The target is a CHRD domain-containing protein from Rhodospirillales, or possibly one domain of it: MLRRSLLLAGFAVAFAGTAHAAVEKFHATLSPSAEVPPTKSTGSGEANATLDTATHELTYDVTFSGFSSAVVAAHIHGPAAAGKNAGVQVPLGKAPKSPIHGTAKLTPEQEKQLASGLMYVNVHTKNNPSGAIRGQLEPMK

The starting design is a 64-residue minibinder: MELTEAELDFIEFLLVNAEIKAGETFPVKKELAEEYKATMEEMEKKNIIKVKEKDGYYYIRFLE

Co-folded model of the target and the binder:
Amino acid sequence: MLRRSLLLAGFAVAFAGTAHAAVEKFHATLSPSAEVPPTKSTGSGEANATLDTATHELTYDVTFSGFSSAVVAAHIHGPAAAGKNAGVQVPLGKAPKSPIHGTAKLTPEQEKQLASGLMYVNVHTKNNPSGAIRGQLEPMK
Amino acid sequence: MELTEAELDFIEFLLVNAEIKAGETFPVKKELAEEYKATMEEMEKKNIIKVKEKDGYYYIRFLE
Repeated sequence: MLRRSLLLAGFAVAFAGTAHAAVEKFHATLSPSAEVPPTKSTGSGEANATLDTATHELTYDVTFSGFSSAVVAAHIHGPAAAGKNAGVQVPLGKAPKSPIHGTAKLTPEQEKQLASGLMYVNVHTKNNPSGAIRGQLEPMK
Repeated sequence: MELTEAELDFIEFLLVNAEIKAGETFPVKKELAEEYKATMEEMEKKNIIKVKEKDGYYYIRFLE
């Protein structure tokens, strides 16, 4: 009489010891010599980006100056190593003013490409519509 | 000289949908760029681009 098989699925709630999502940081120096082919632009710039791997949110800050023609666009491009071109992955603004600040949600593939150094920032100008200054987003310590 | 909103939209369209080549003529399919015909005419008047139409393509060159 009365046998209750209590199937206790032992849900061991493992309290992961981390309270924060991992944050990965990236930096690029933007230069005419990094373009493919190199440009004679007078511009220079810098990009910083932070990836929250739990939310997949990329936060970016891009500064630039010294152009002799109008800025028409900025993007993150990939996948490509230095010396090769790739298509647009993340728009950073139409005719953006420096500084650029924004966020984008990345796909898992885009995160892998970014972590592998295969994403680059590119600033496009009227005189250099395929890009005036460029830099690879490199992981920081 | 400032670019209009429509001109900036067209440049973004080219960057996404075409292979812009620095200092060279590049093709874009006419059917993809049809809505930008008036914008291209305006940009030609401003000496921003040269456009030739041939065999279902626009052949575009950015001017200095």

The site combines the target's strand residues V72, A73, H75, P91 and H124 with its loop residues A70, V88, K94, A95, K126, N127, P129 and S130. The binder meets it mainly through its first helix, with further contacts from strands and loops. All structures and binding effects described here are computed by prediction, and none has been measured. Each trial makes substitutions in the parent sequence, the best binder design up to that point.

## Trial 1: A22R

A22R is predicted to diminish binding. This loop alanine only grazes target S130, whereas arginine reaches target P37 and T39 and hydrogen-bonds to N128 and the P38 backbone. The added contacts do not explain the loss, though immobilizing a long, flexible side chain may cost more than they return.

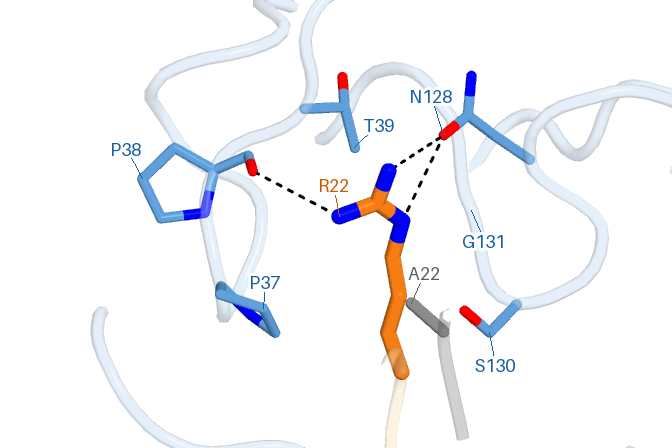
A22R near target P37, P38, T39, N128 and S130, with the old side chain gray, the new one orange and target residues blue. The close-ups each come from a single predicted structure, whose polar contacts are dashed; a bond that most other predictions lack is treated as absent in the text.

## Trial 2: L8Q, D9G, E12K, L15D

With L8Q, D9G, E12K and L15D, predicted binding is much weaker, and no reliable binding arrangement emerges. In the parent's first helix, L8 rests against target V72, K94 and A95, and D9 forms a salt bridge with K94. Binder E12 hydrogen-bonds to target H75, while L15 covers H75 and H124. Removing both leucines and both carboxylates probably dismantles this face, but no single substitution can be blamed.

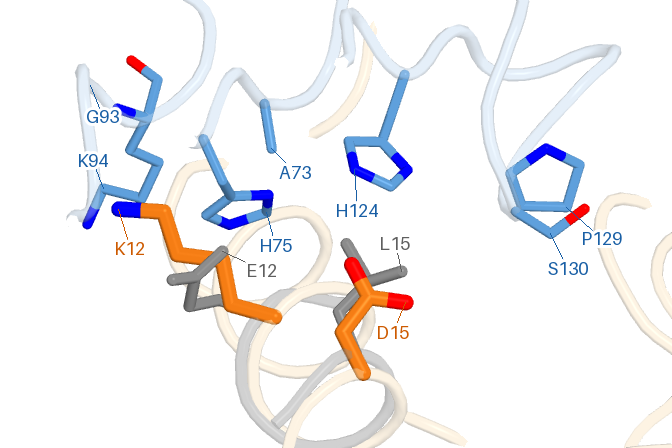
E12K and L15D, overlaid on the parent's pose, near target H75, K94 and H124.

## Trial 3: E12D, F62L

The E12D, F62L variant is expected to be a weaker binder. The shorter aspartate keeps the hydrogen bond to target H75 but lies against K94 instead of H75, and binder L8 loses its K94 contact. In the fourth strand, leucine still meets target P129, now joined by binder F26. Either the shortened acid or the missing aromatic ring could be responsible.

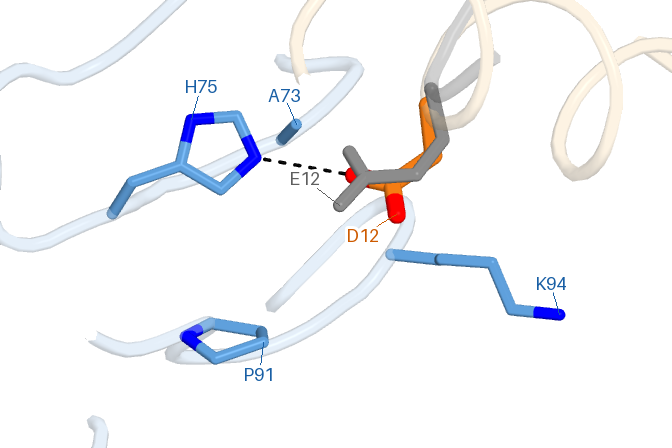
E12D among target A73, H75, P91 and K94.

## Trial 4: L8Y, L15T

L8Y and L15T together are predicted to diminish binding sharply, leaving the binder's placement uncertain. Tyrosine may be too bulky beside target V72, K94 and A95. Threonine, smaller and less suited to helices, may cover target H75 and H124 poorly.

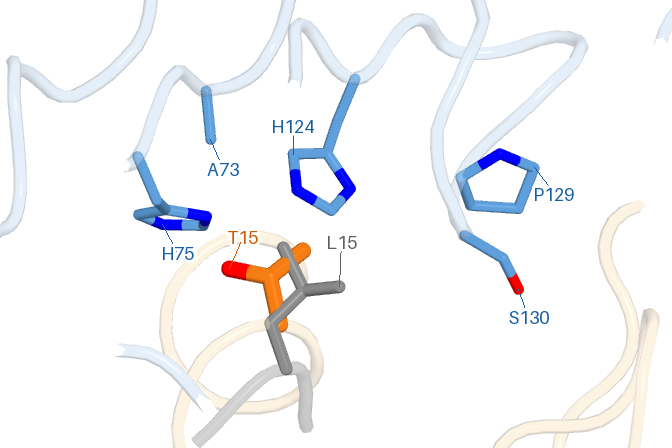
L15T near target A73, H75 and H124.

## Trial 5: P27A

P27A is predicted to boost binding and enters the parent sequence. Neither residue at this second-strand position touches the target consistently, but binder E24 gains a hydrogen bond to target S130, and binder F26 settles against P129. Replacing proline restores a backbone NH and relaxes a constraint, which may help these neighbors reach the target loop.

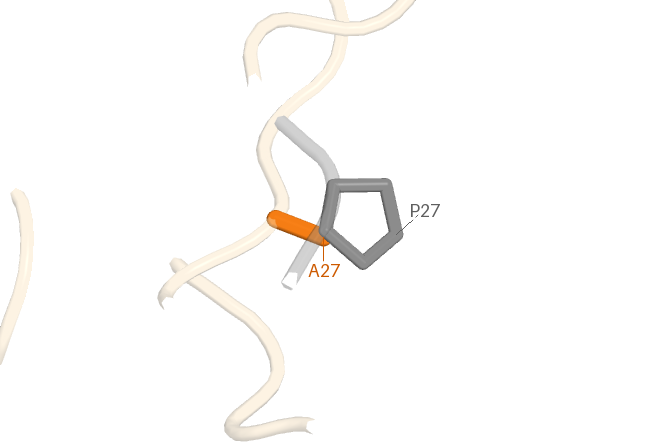
P27A, with no target residue close enough to draw.

## Trial 6: L3F, K52E

Predicted binding is stronger with L3F and K52E, and both are carried forward. The loop leucine only brushes target V72, while the larger phenylalanine lies against V72 and K126, plausibly covering more nonpolar surface. Position 52, in the third strand, has no persistent target contact with either charge. This trial cannot divide the credit.

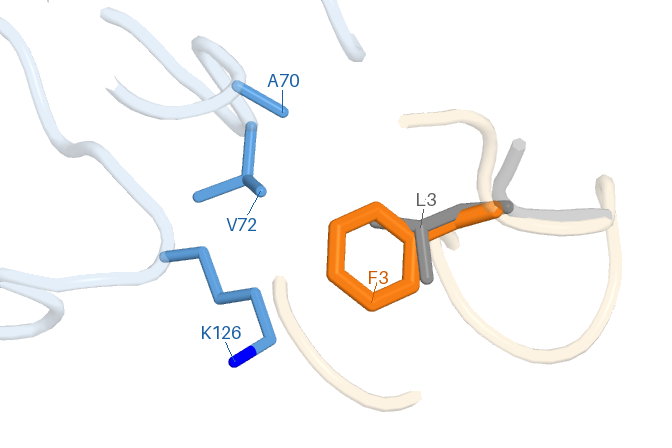
L3F beside target A70, V72 and K126.

## Trial 7: A18G, E24K

A18G with E24K is expected to give a much weaker binder. Loop position 18 stays clear of the target. At loop position 24, the glutamate's hydrogen bond to target S130 gives way to lysine contacts with P129 and the N127 backbone. Binder L63 also loses a backbone hydrogen bond to target K126, so the damage may extend beyond the substituted loops.

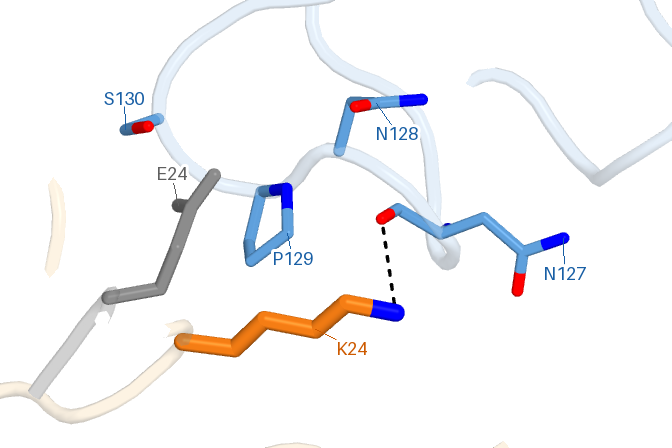
E24K beside target N127, P129 and S130.

## Trial 8: L15I, E24L, F26Y, F62M

Combining L15I, E24L, F26Y and F62M is predicted to diminish binding greatly. Isoleucine still meets target H75 and H124, and methionine still meets P129. Tyrosine keeps P129 and hydrogen-bonds to its backbone but gives up target S130, which L24 only skims. The weakened hold on S130 may matter, as may altered side-chain shapes, but these effects are not separated.

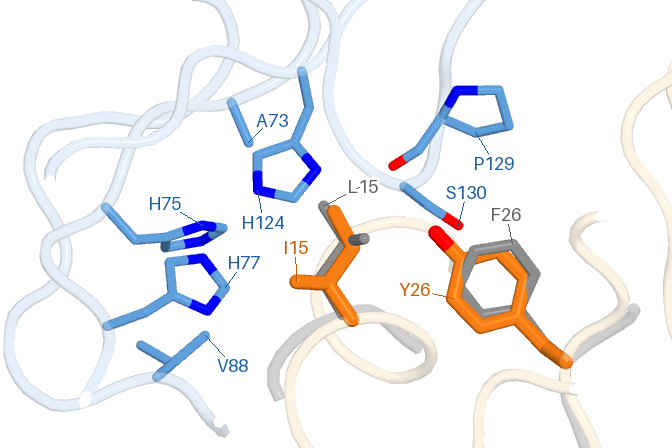
L15I and F26Y near target H75, H124, P129 and S130.

## Trial 9: A18G, I20P, E24K, E64D

With A18G, I20P, E24K and E64D, predicted binding is stronger, and all four join the parent sequence. G18 makes no lasting contact, and P20 in the first strand largely withdraws from target S130. K24 trades the S130 hydrogen bond for contact with target P129, and the terminal acid remains at the fringe of target K126.

The contacts do not account for the gain. Since A18G and E24K fare badly as a pair in trial 7, I20P, E64D or both must change their context, perhaps through proline reshaping the nearby backbone.

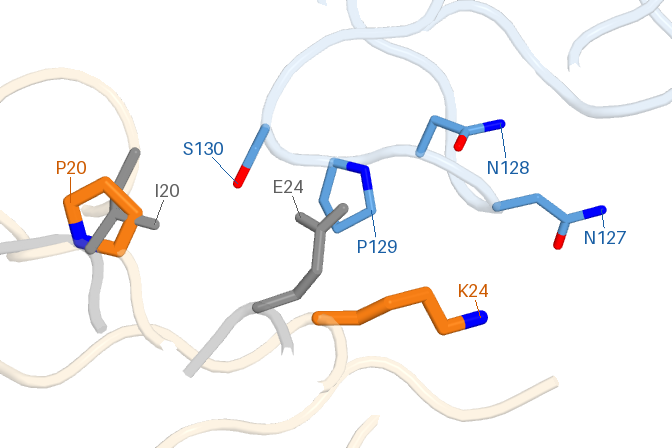
E24K and I20P near target N127, P129 and S130.

## Trial 10: F13N

F13N is expected to make a far weaker binder, and no dependable pose is found. F13 belongs to the first helix but has no regular contact with the target. It may instead support the binder's fold, which a small polar residue would do poorly.

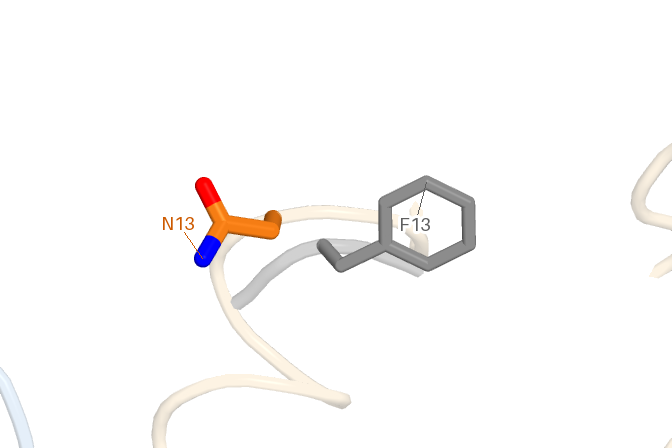
F13N, overlaid on the parent's pose, with no target residue close enough to draw.

## Trial 11: E12D, D64E

Predicted binding is much weaker with E12D and D64E. As in trial 3, aspartate keeps the hydrogen bond to target H75 but shifts its packing to K94, and binder L8 loses that lysine. The longer terminal glutamate gains a salt bridge with target K126, yet the variant still loses. The repeated rearrangement casts suspicion on E12D, although it is never tested alone.

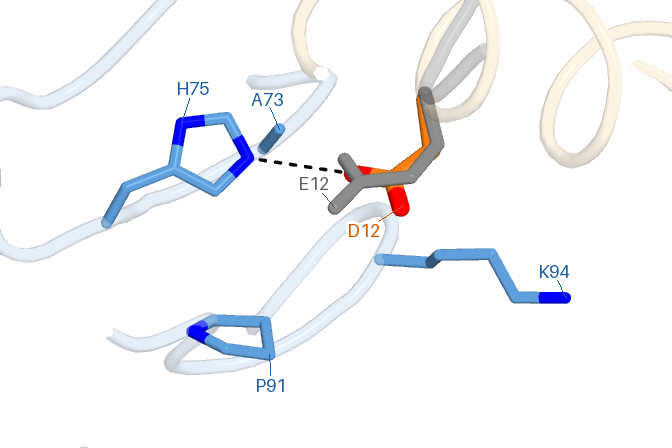
E12D near target H75, P91 and K94.

## Trial 12: K24P

K24P is predicted to diminish binding substantially. Both residues lie against target P129, so the contacts leave this unexplained. Proline may distort the binder loop, or lack something the lysine side chain supplies.

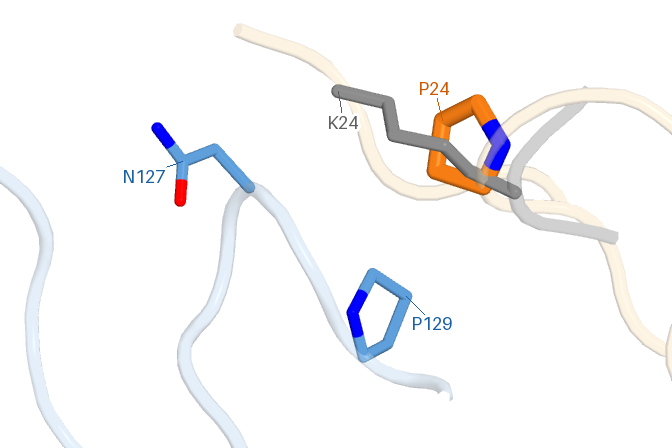
K24P beside target N127 and P129.

## Trial 13: I48N

I48N leaves predicted binding about the same and is not retained. In the current parent, this loop isoleucine has no sustained target contact, and asparagine only brushes target K126. The position appears peripheral enough to accept either.

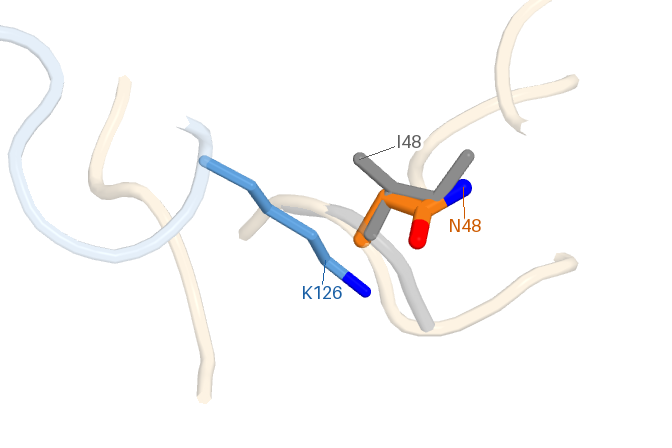
I48N near target K126.

## Trial 14: E52K

Reverting position 52 through E52K is expected to give a much weaker binder. Neither residue contacts the target steadily, so the cause may lie in charge interactions within the binder or at longer range. The result suggests that K52E contributes to the gain in trial 6.

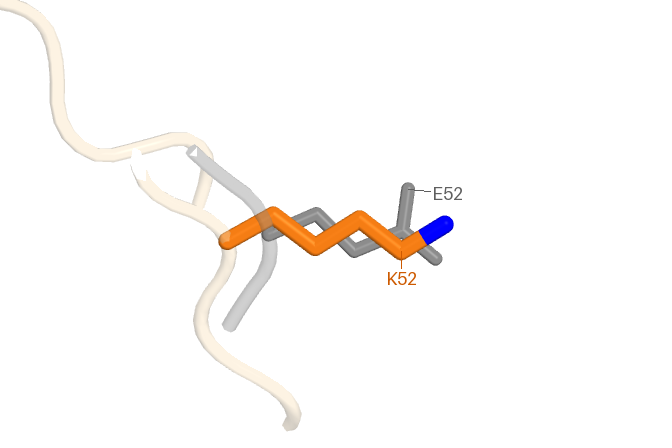
E52K, with no target residue close enough to draw.

## Trial 15: E5W

With E5W, predicted binding is far weaker. In the first helix, a salt bridge to target K94 is replaced by tryptophan lying against that lysine, which binder E12 now also touches. Nonpolar contact apparently cannot compensate for the lost charge pairing.

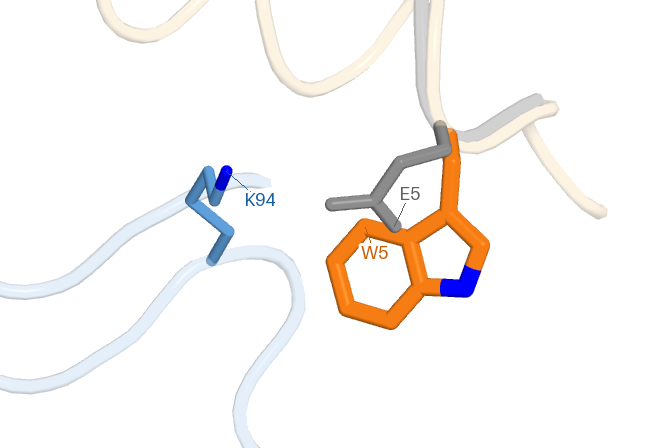
E5W beside target K94.

## Trial 16: K24M

K24M is predicted to diminish binding markedly. Methionine resembles lysine in length and preserves the contact with target P129, but is uncharged. Together with K24P, this suggests that lysine's charge or polarity matters in this parent, although no contact reveals why.

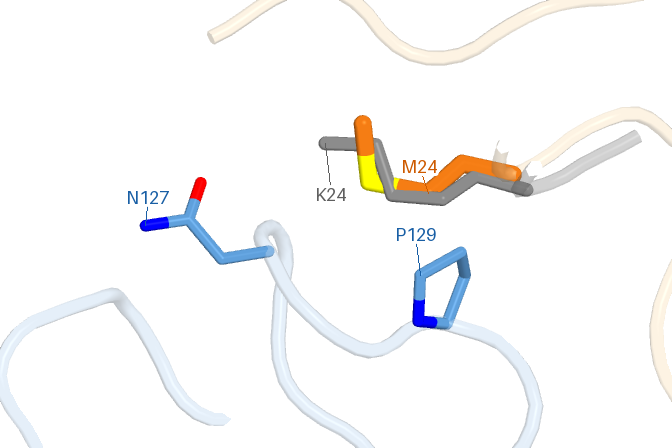
K24M beside target N127 and P129.

## What the predictions favor

The best design overall comes from trial 9 and carries L3F, A18G, I20P, E24K, P27A, K52E and E64D. It is expected to be a much stronger binder than the starting design, and its interface is modelled with confidence.

Its sequence is: MEFTEAELDFIEFLLVNGEPKAGKTFAVKKELAEEYKATMEEMEKKNIIKVEEKDGYYYIRFLD

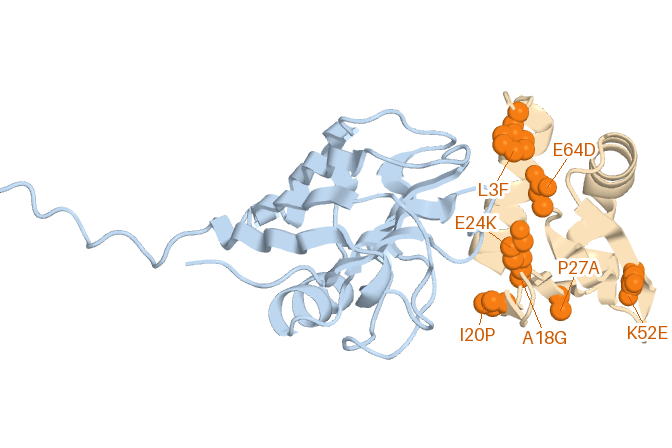
The final complex, with the target pale blue, the binder pale orange and side chains that differ from the start as orange spheres.

The predictions favor a helix that combines acidic and nonpolar side chains. Binder E5 and D9 pair with target K94, and E12 both hydrogen-bonds to and lies against target H75. Around them, binder L8 covers target K94 and A95, I11 meets V72, L15 covers H75 and H124, and V16 meets V88.

Beyond the helix, binder F3 spans target V72 and K126, and the L63 backbone hydrogen-bonds to K126. Binder F26, F62 and K24 gather around target P129, with the lysine favored only in the context of trial 9. Away from the interface, the predictions favor F13, A27 and E52.

They argue against replacing the acid at binder position 5 with a bulky aromatic, or the final design's K24 with proline or methionine. Less certainly, because these changes come in combinations, they also disfavor shortening E12 or exchanging the leucines at positions 8 and 15. Extra contacts, such as those of arginine at position 22, do not by themselves improve predicted binding.